The target is large ribosomal subunit protein uL22: MTARIDDTAAEENPRAVARARFVRVTPMKARRVVELIKGRSASEALAVLQFAPQAASGPVSKVLASAVANAENNLSLDPDTLWVHRAYVDEGPTLKRFRPRAQGRAYRIRKRTSHITVEVESRPKKVASKSKSQKGSAR

The starting binder is a nanobody, numbered sequentially along its chain: QVQLQESGGGLVQPGGSLRLSCAASGSISSDYLMGWYRQAPGKQREPVAISISAGITLYAEPVKGRFTISRDNAQNKVYLQMNSLKPEDTAVYYCWLLERGSKEPSWGQGTQVTVSS

Backbone model:
Amino acid sequence: MTARIDDTAAEENPRAVARARFVRVTPMKARRVVELIKGRSASEALAVLQFAPQAASGPVSKVLASAVANAENNLSLDPDTLWVHRAYVDEGPTLKRFRPRAQGRAYRIRKRTSHITVEVESRPKKVASKSKSQKGSAR
Amino acid sequence: QVQLQESGGGLVQPGGSLRLSCAASGSISSDYLMGWYRQAPGKQREPVAISISAGITLYAEPVKGRFTISRDNAQNKVYLQMNSLKPEDTAVYYCWLLERGSKEPSWGQGTQVTVSS
């Protein structure tokens, strides 16, 4: 009766994440777009991003779609139950680019990059207790 | 099921104004997005304006400053005031509604807007 190693991890809704690193958009521009999708359902967030005119809307939309696909493919979650749980932007490295010009003038172009992270969470509707707290119920 | 009915389209001269309206009917949750798309001949349907949360609106770049979206939540209507119209605004304008949690938006039948001399 002692073969049980039990991990009573906290009960939480299932989540999936996606990231894009080294995206060629500044962190400030990406953060403005990310703010539009926080706290929305995945379907609403994708629709909102079609209206956002900023350059970061494409990359953010792709990361969100990837997080939804990860939830579907890896966790078998229904996409219609998914909500944007976390979305954030980290500053990536500055990329150096040279644009050589005739006449000996060379311009060094420095572009900040961004790391975009989107995490979706399934919000189940018919949740019975799924707790592993069964350790106490035998009494 | 939600049904959408647009009105207010027509022919107008450049620089003129039109006001589109869209009425939503049927069983609608209290938490939904409404907005407008348009489709010009030979082009893909494109976003125009959306009302997302109380008082927050977004506009496509070509219409910023000229178009204003507003909502009447009591009557489930959305309006698009279009000022300083240009020939490039000529398109069929579609009302659009997405309820929270829905898979697919509801679309209206479209109303033609033509801006021509």

All structures and binding outcomes described here come from computational prediction, not from measurement.

In round 1, if L33N in CDR1 and I50R in CDR2 are applied to the binder, binding is predicted to go down. Both replace hydrophobic side chains with polar ones. Neither this variant nor the starting design docks reliably, so no contact explains the drop, and the starting design remains the current lead.

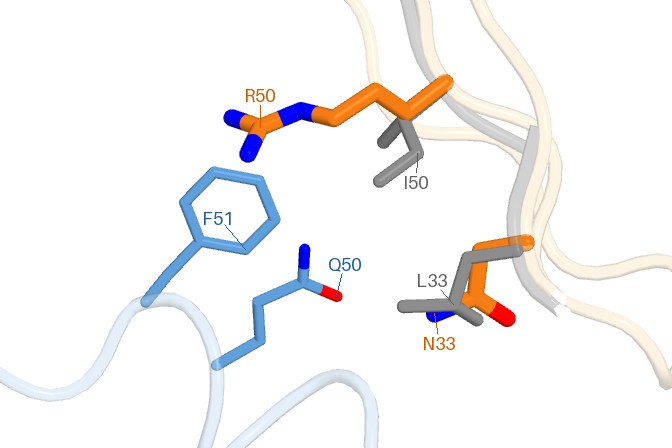
L33N and I50R with target Q50 and F51, showing old side chains in gray, new ones in orange and target residues in blue. Only one of the repeated predictions is pictured each time, with dashes for its possible hydrogen bonds; the description keeps to bonds found in a majority of the models.

In round 2, pairing L33R with K103R in CDR3 reduces predicted affinity. The first change adds a positive charge and the second preserves one. The binder's placement stays uncertain, and the pair is dropped.

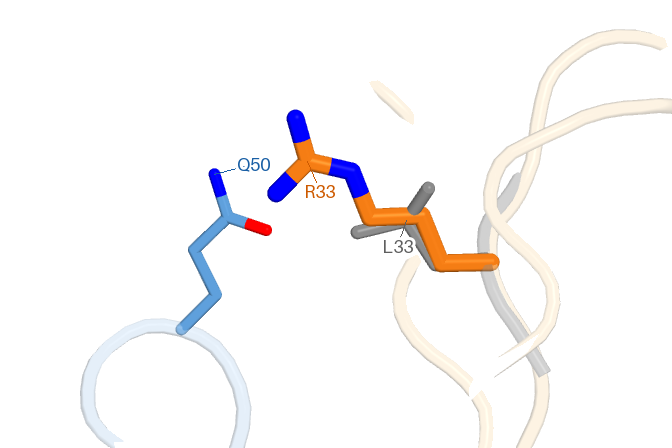
L33R with target Q50.

What happens to modelled binding with L98R and K103I, in round 3, is that it goes down. Together they move a positive charge along CDR3, but no dependable interface emerges.

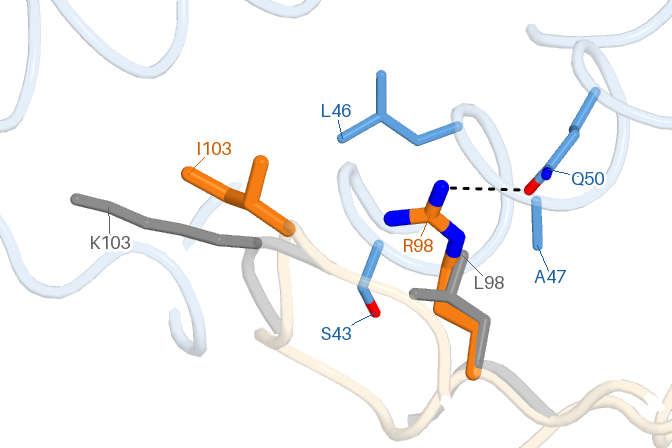
L98R and K103I with target S43, L46, A47 and Q50.

If L33K and L98T are applied in round 4, binding is expected to fall. Two leucines give way to polar residues, which would bury less hydrophobic surface, although there is no trustworthy pose to support that explanation.

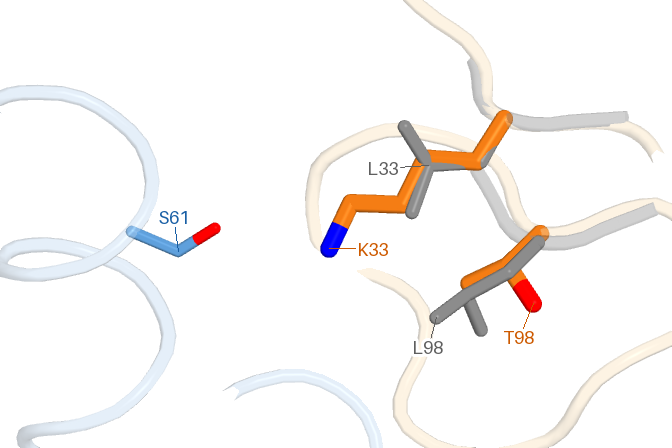
L33K and L98T with target S61.

The L33W substitution in round 5 lowers computed affinity. A large aromatic ring at this CDR1 position does not settle the binder on the target, and the leucine stays.

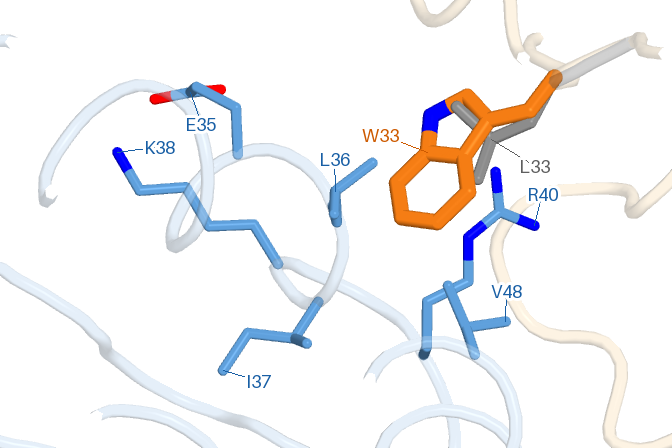
L33W with target L36, R40, V48 and neighboring residues.

With G101K in round 6, predicted binding goes down. Lysine adds charge and restricts the CDR3 backbone more than glycine does, but the docking is too uncertain to say whether either matters.

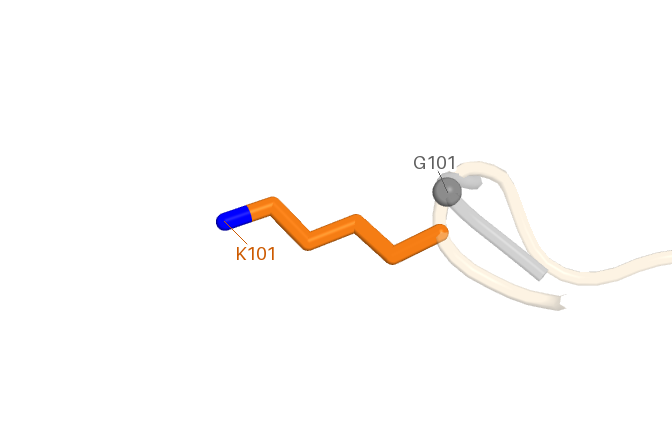
G101K, with no target residue close enough to be drawn.

If L33Q is applied in round 7, modelled binding declines. Like the other replacements tried at this position, the neutral, polar glutamine leaves the binder without a defined site.

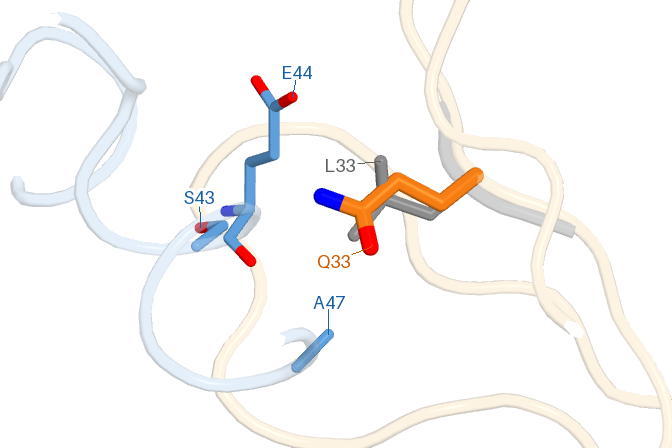
L33Q with target S43, E44 and A47.

In round 8, the R100K and G101R substitutions reduce predicted affinity. CDR3 gains a positive charge but no credible contacts, so the starting design is still the current lead.

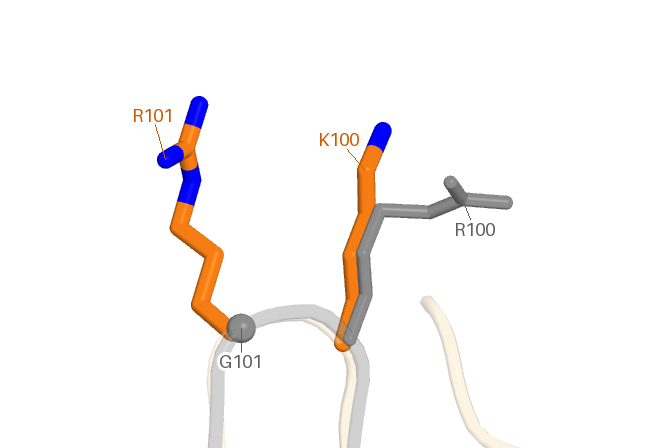
R100K and G101R, with no target residue close enough to be drawn.

What happens to computed binding with Y59R and R100K, in round 9, is that it rises sharply. The binder now adopts a credible pose, with K100 in CDR3 resting against target W83 and R59 in CDR2 grazing target F51. Lysine's methylene chain can lie along an aromatic ring, which may suit W83. However, R100K was also part of the unsuccessful pair in round 8, and neither change is tested alone, so the credit cannot be divided. Both enter the current lead.

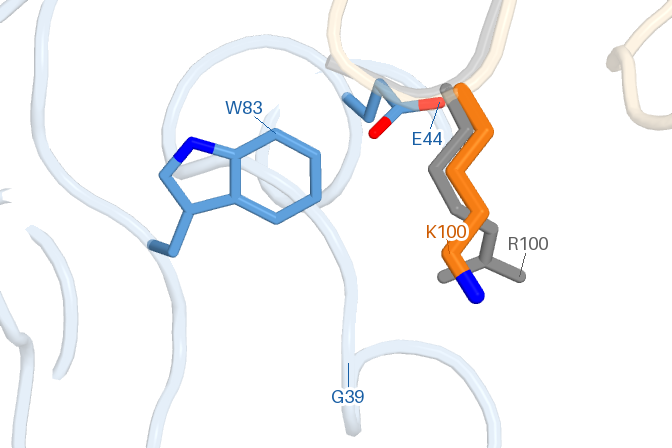
R100K with target G39, E44 and W83.

If L33M and E99D are applied in round 10, binding is predicted to drop steeply. In the current lead, L33 sits against target V48 and E99 in CDR3 only brushes target E44; the variant loses its reliable pose. Flexible methionine may fit V48 less well, or the shorter aspartate may disturb the loop. Neither is kept.

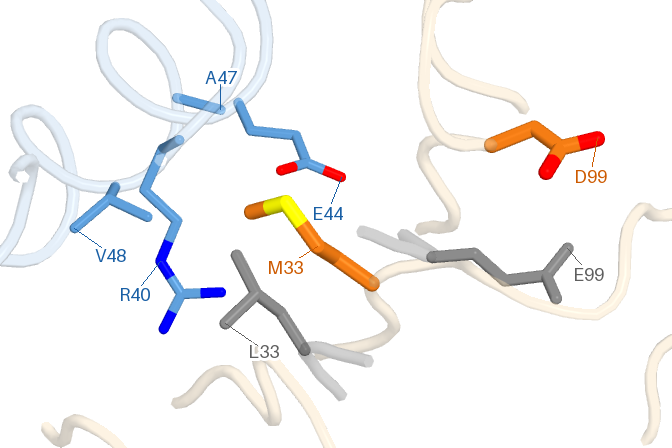
L33M and E99D with target R40, E44, A47 and V48.

The L58V substitution in round 11 greatly reduces predicted affinity. Binder L58, in CDR2, lies against target F51 and A52, and with valine the docking becomes uncertain. Valine is also hydrophobic but is shorter and branches next to the backbone, which suggests that this patch needs leucine's reach and shape. L58 is retained.

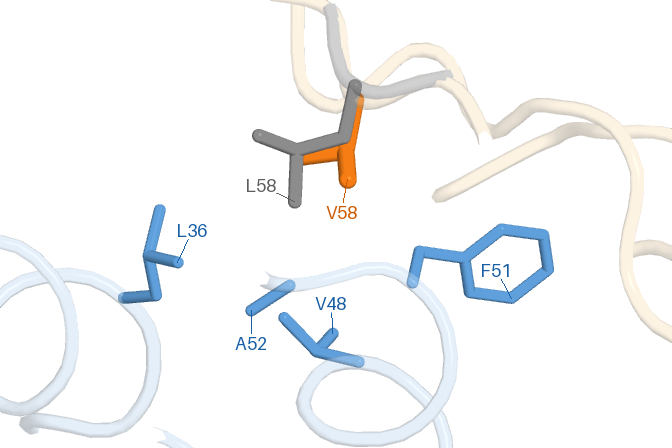
L58V with target L36, V48, F51 and A52.

With L98F and S102G in round 12, modelled binding goes up. Binder L98 contacted only target E44, whereas F98 spreads across S43, E44 and A47 on a target helix. The small side chains of S43 and A47 plausibly leave room for a flat ring. At binder position 102, light contact with target S41 and E44 shifts to S41 and S43. The broader packing makes F98 an attractive explanation, but glycine may also help the loop adjust. Both changes join the current lead.

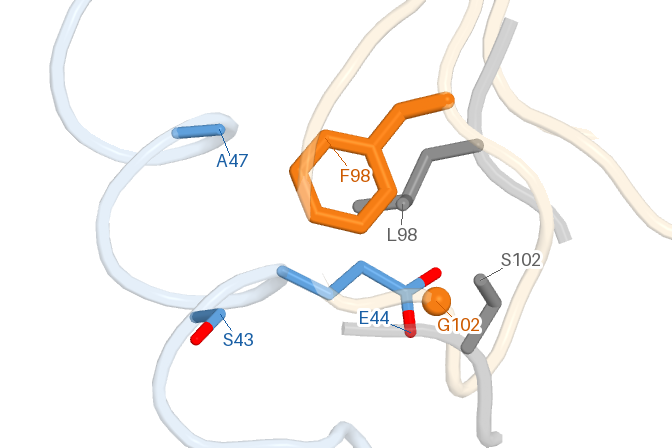
L98F and S102G with target S43, E44 and A47.

If F98N and G101I are applied in round 13, binding is expected to fall a long way. Asparagine removes the ring covering target S43, E44 and A47, while isoleucine adds bulk where G101 skims target S41, E44 and W83. Lost packing or crowding could each explain why the variant has no dependable pose, and it is set aside.

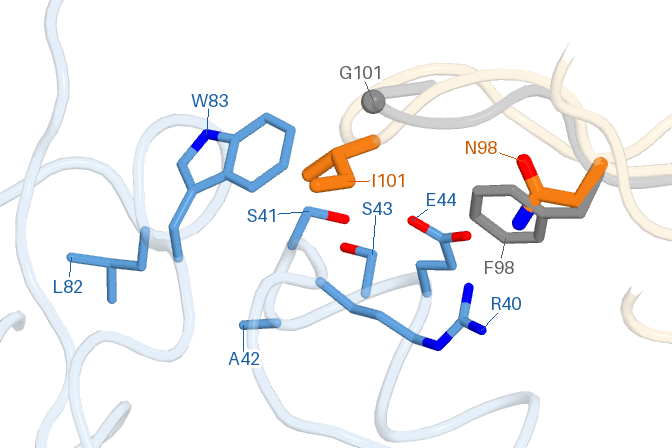
F98N and G101I with target S41, S43, E44, W83 and neighboring residues.

The F98I substitution in round 14 strongly reduces computed affinity. The packing against target S43, E44 and A47 gives way to an uncertain placement. Because this change is made alone, it indicates that hydrophobicity is not enough here, and that phenylalanine's size and flat shape probably matter. F98 stays.

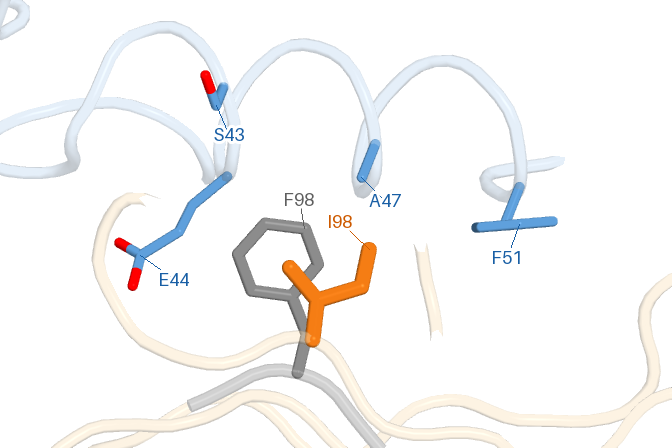
F98I with target S43, E44, A47 and F51.

What happens to predicted binding with L33I and R59Y, in round 15, is that it falls markedly. The binder still docks, but I33 touches only target E44, where L33 reached both E44 and V48. The restored Y59 has no consistent partner, unlike R59 with its light touch on target F51, and framework residue P47 loses its contact with target Q50. The interface thus thins in several places, with neither change singly accountable. The current lead is unchanged.

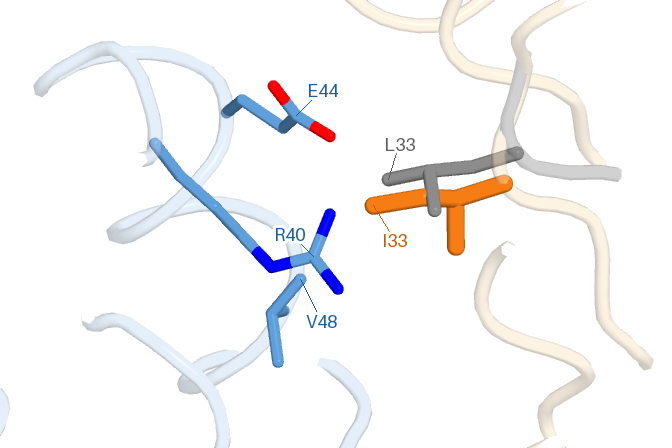
L33I with target R40, E44 and V48.

If L33F and F98H are applied in round 16, modelled binding goes down sharply. The contacts of L33 with target E44 and V48, and of F98 with target S43, E44 and A47, are replaced by no reliable pose. Phenylalanine may be too bulky at position 33, or histidine too small and polar at position 98. Both are discarded.

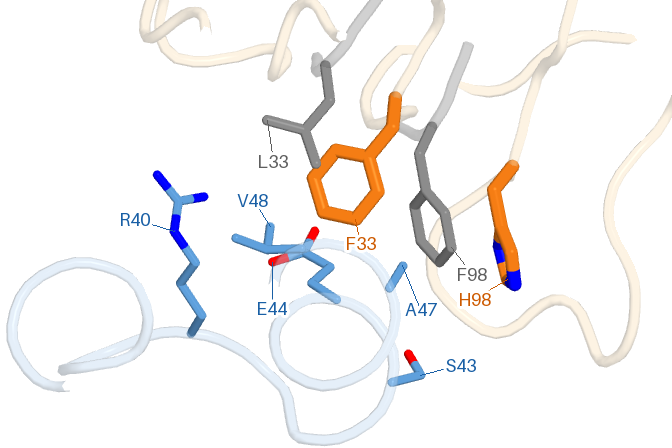
L33F and F98H with target R40, S43, E44, A47 and V48.

The K100H substitution in round 17 enhances predicted affinity. In the current lead, K100 only brushes target G39, E44 and W83. H100 hydrogen-bonds to E44 and packs against W83, and the backbone of binder G101 gains its own hydrogen bond to E44. The compact imidazole seems to suit both partners, offering a donor to the carboxylate and a flat surface to the tryptophan. The change is kept.

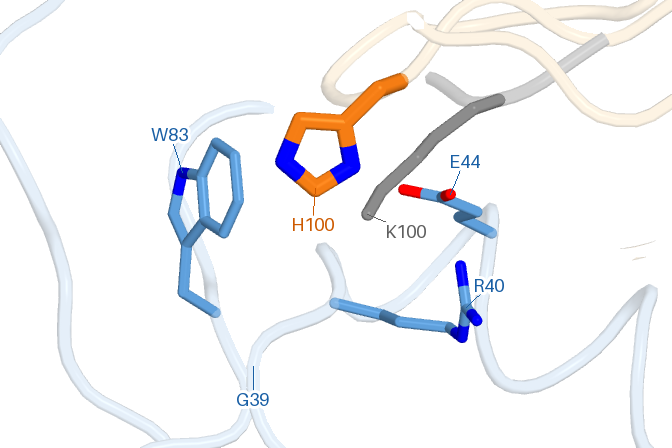
K100H with target G39, R40, E44 and W83.

The best design overall carries Y59R, L98F, R100H (by way of lysine) and S102G. It is predicted to bind far better than the starting design, with moderate confidence in its interface: QVQLQESGGGLVQPGGSLRLSCAASGSISSDYLMGWYRQAPGKQREPVAISISAGITLRAEPVKGRFTISRDNAQNKVYLQMNSLKPEDTAVYYCWLFEHGGKEPSWGQGTQVTVSS

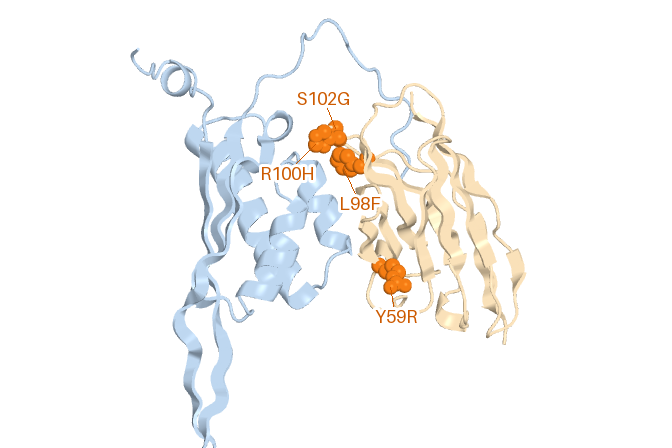
The whole final complex, with the target in pale blue, the binder in pale orange and side chains that differ from the start as orange spheres.

On this target, the predictions favor hydrophobic and aromatic cover over the largely helical surface from S43 to A52. Target F51 is surrounded by binder Y37, P47, I50, L58 and W96, with L58 also reaching A52 and W96 reaching A47. Target Q50 forms a hydrogen bond with Y37 and contacts P47. Of these binder residues, only L58 is probed alone, and shortening it to valine is costly.

The predictions also favor leucine at binder position 33, against target E44 and V48, and phenylalanine at 98, across S43, E44 and A47. Histidine is preferred to lysine at 100, where it engages both E44 and W83. Glycine at 101 supplies a backbone hydrogen bond to E44, and K103 rests against target D80. R59 and G102 are worth retaining, although their individual contributions are unresolved.

The changes to avoid are isoleucine at 98, valine at 58 and, on less direct evidence, any of the tested replacements for L33 or bulky residues at 101. Side-chain shape appears to matter as much as chemical class, since even swaps between hydrophobic residues can sharply weaken predicted binding.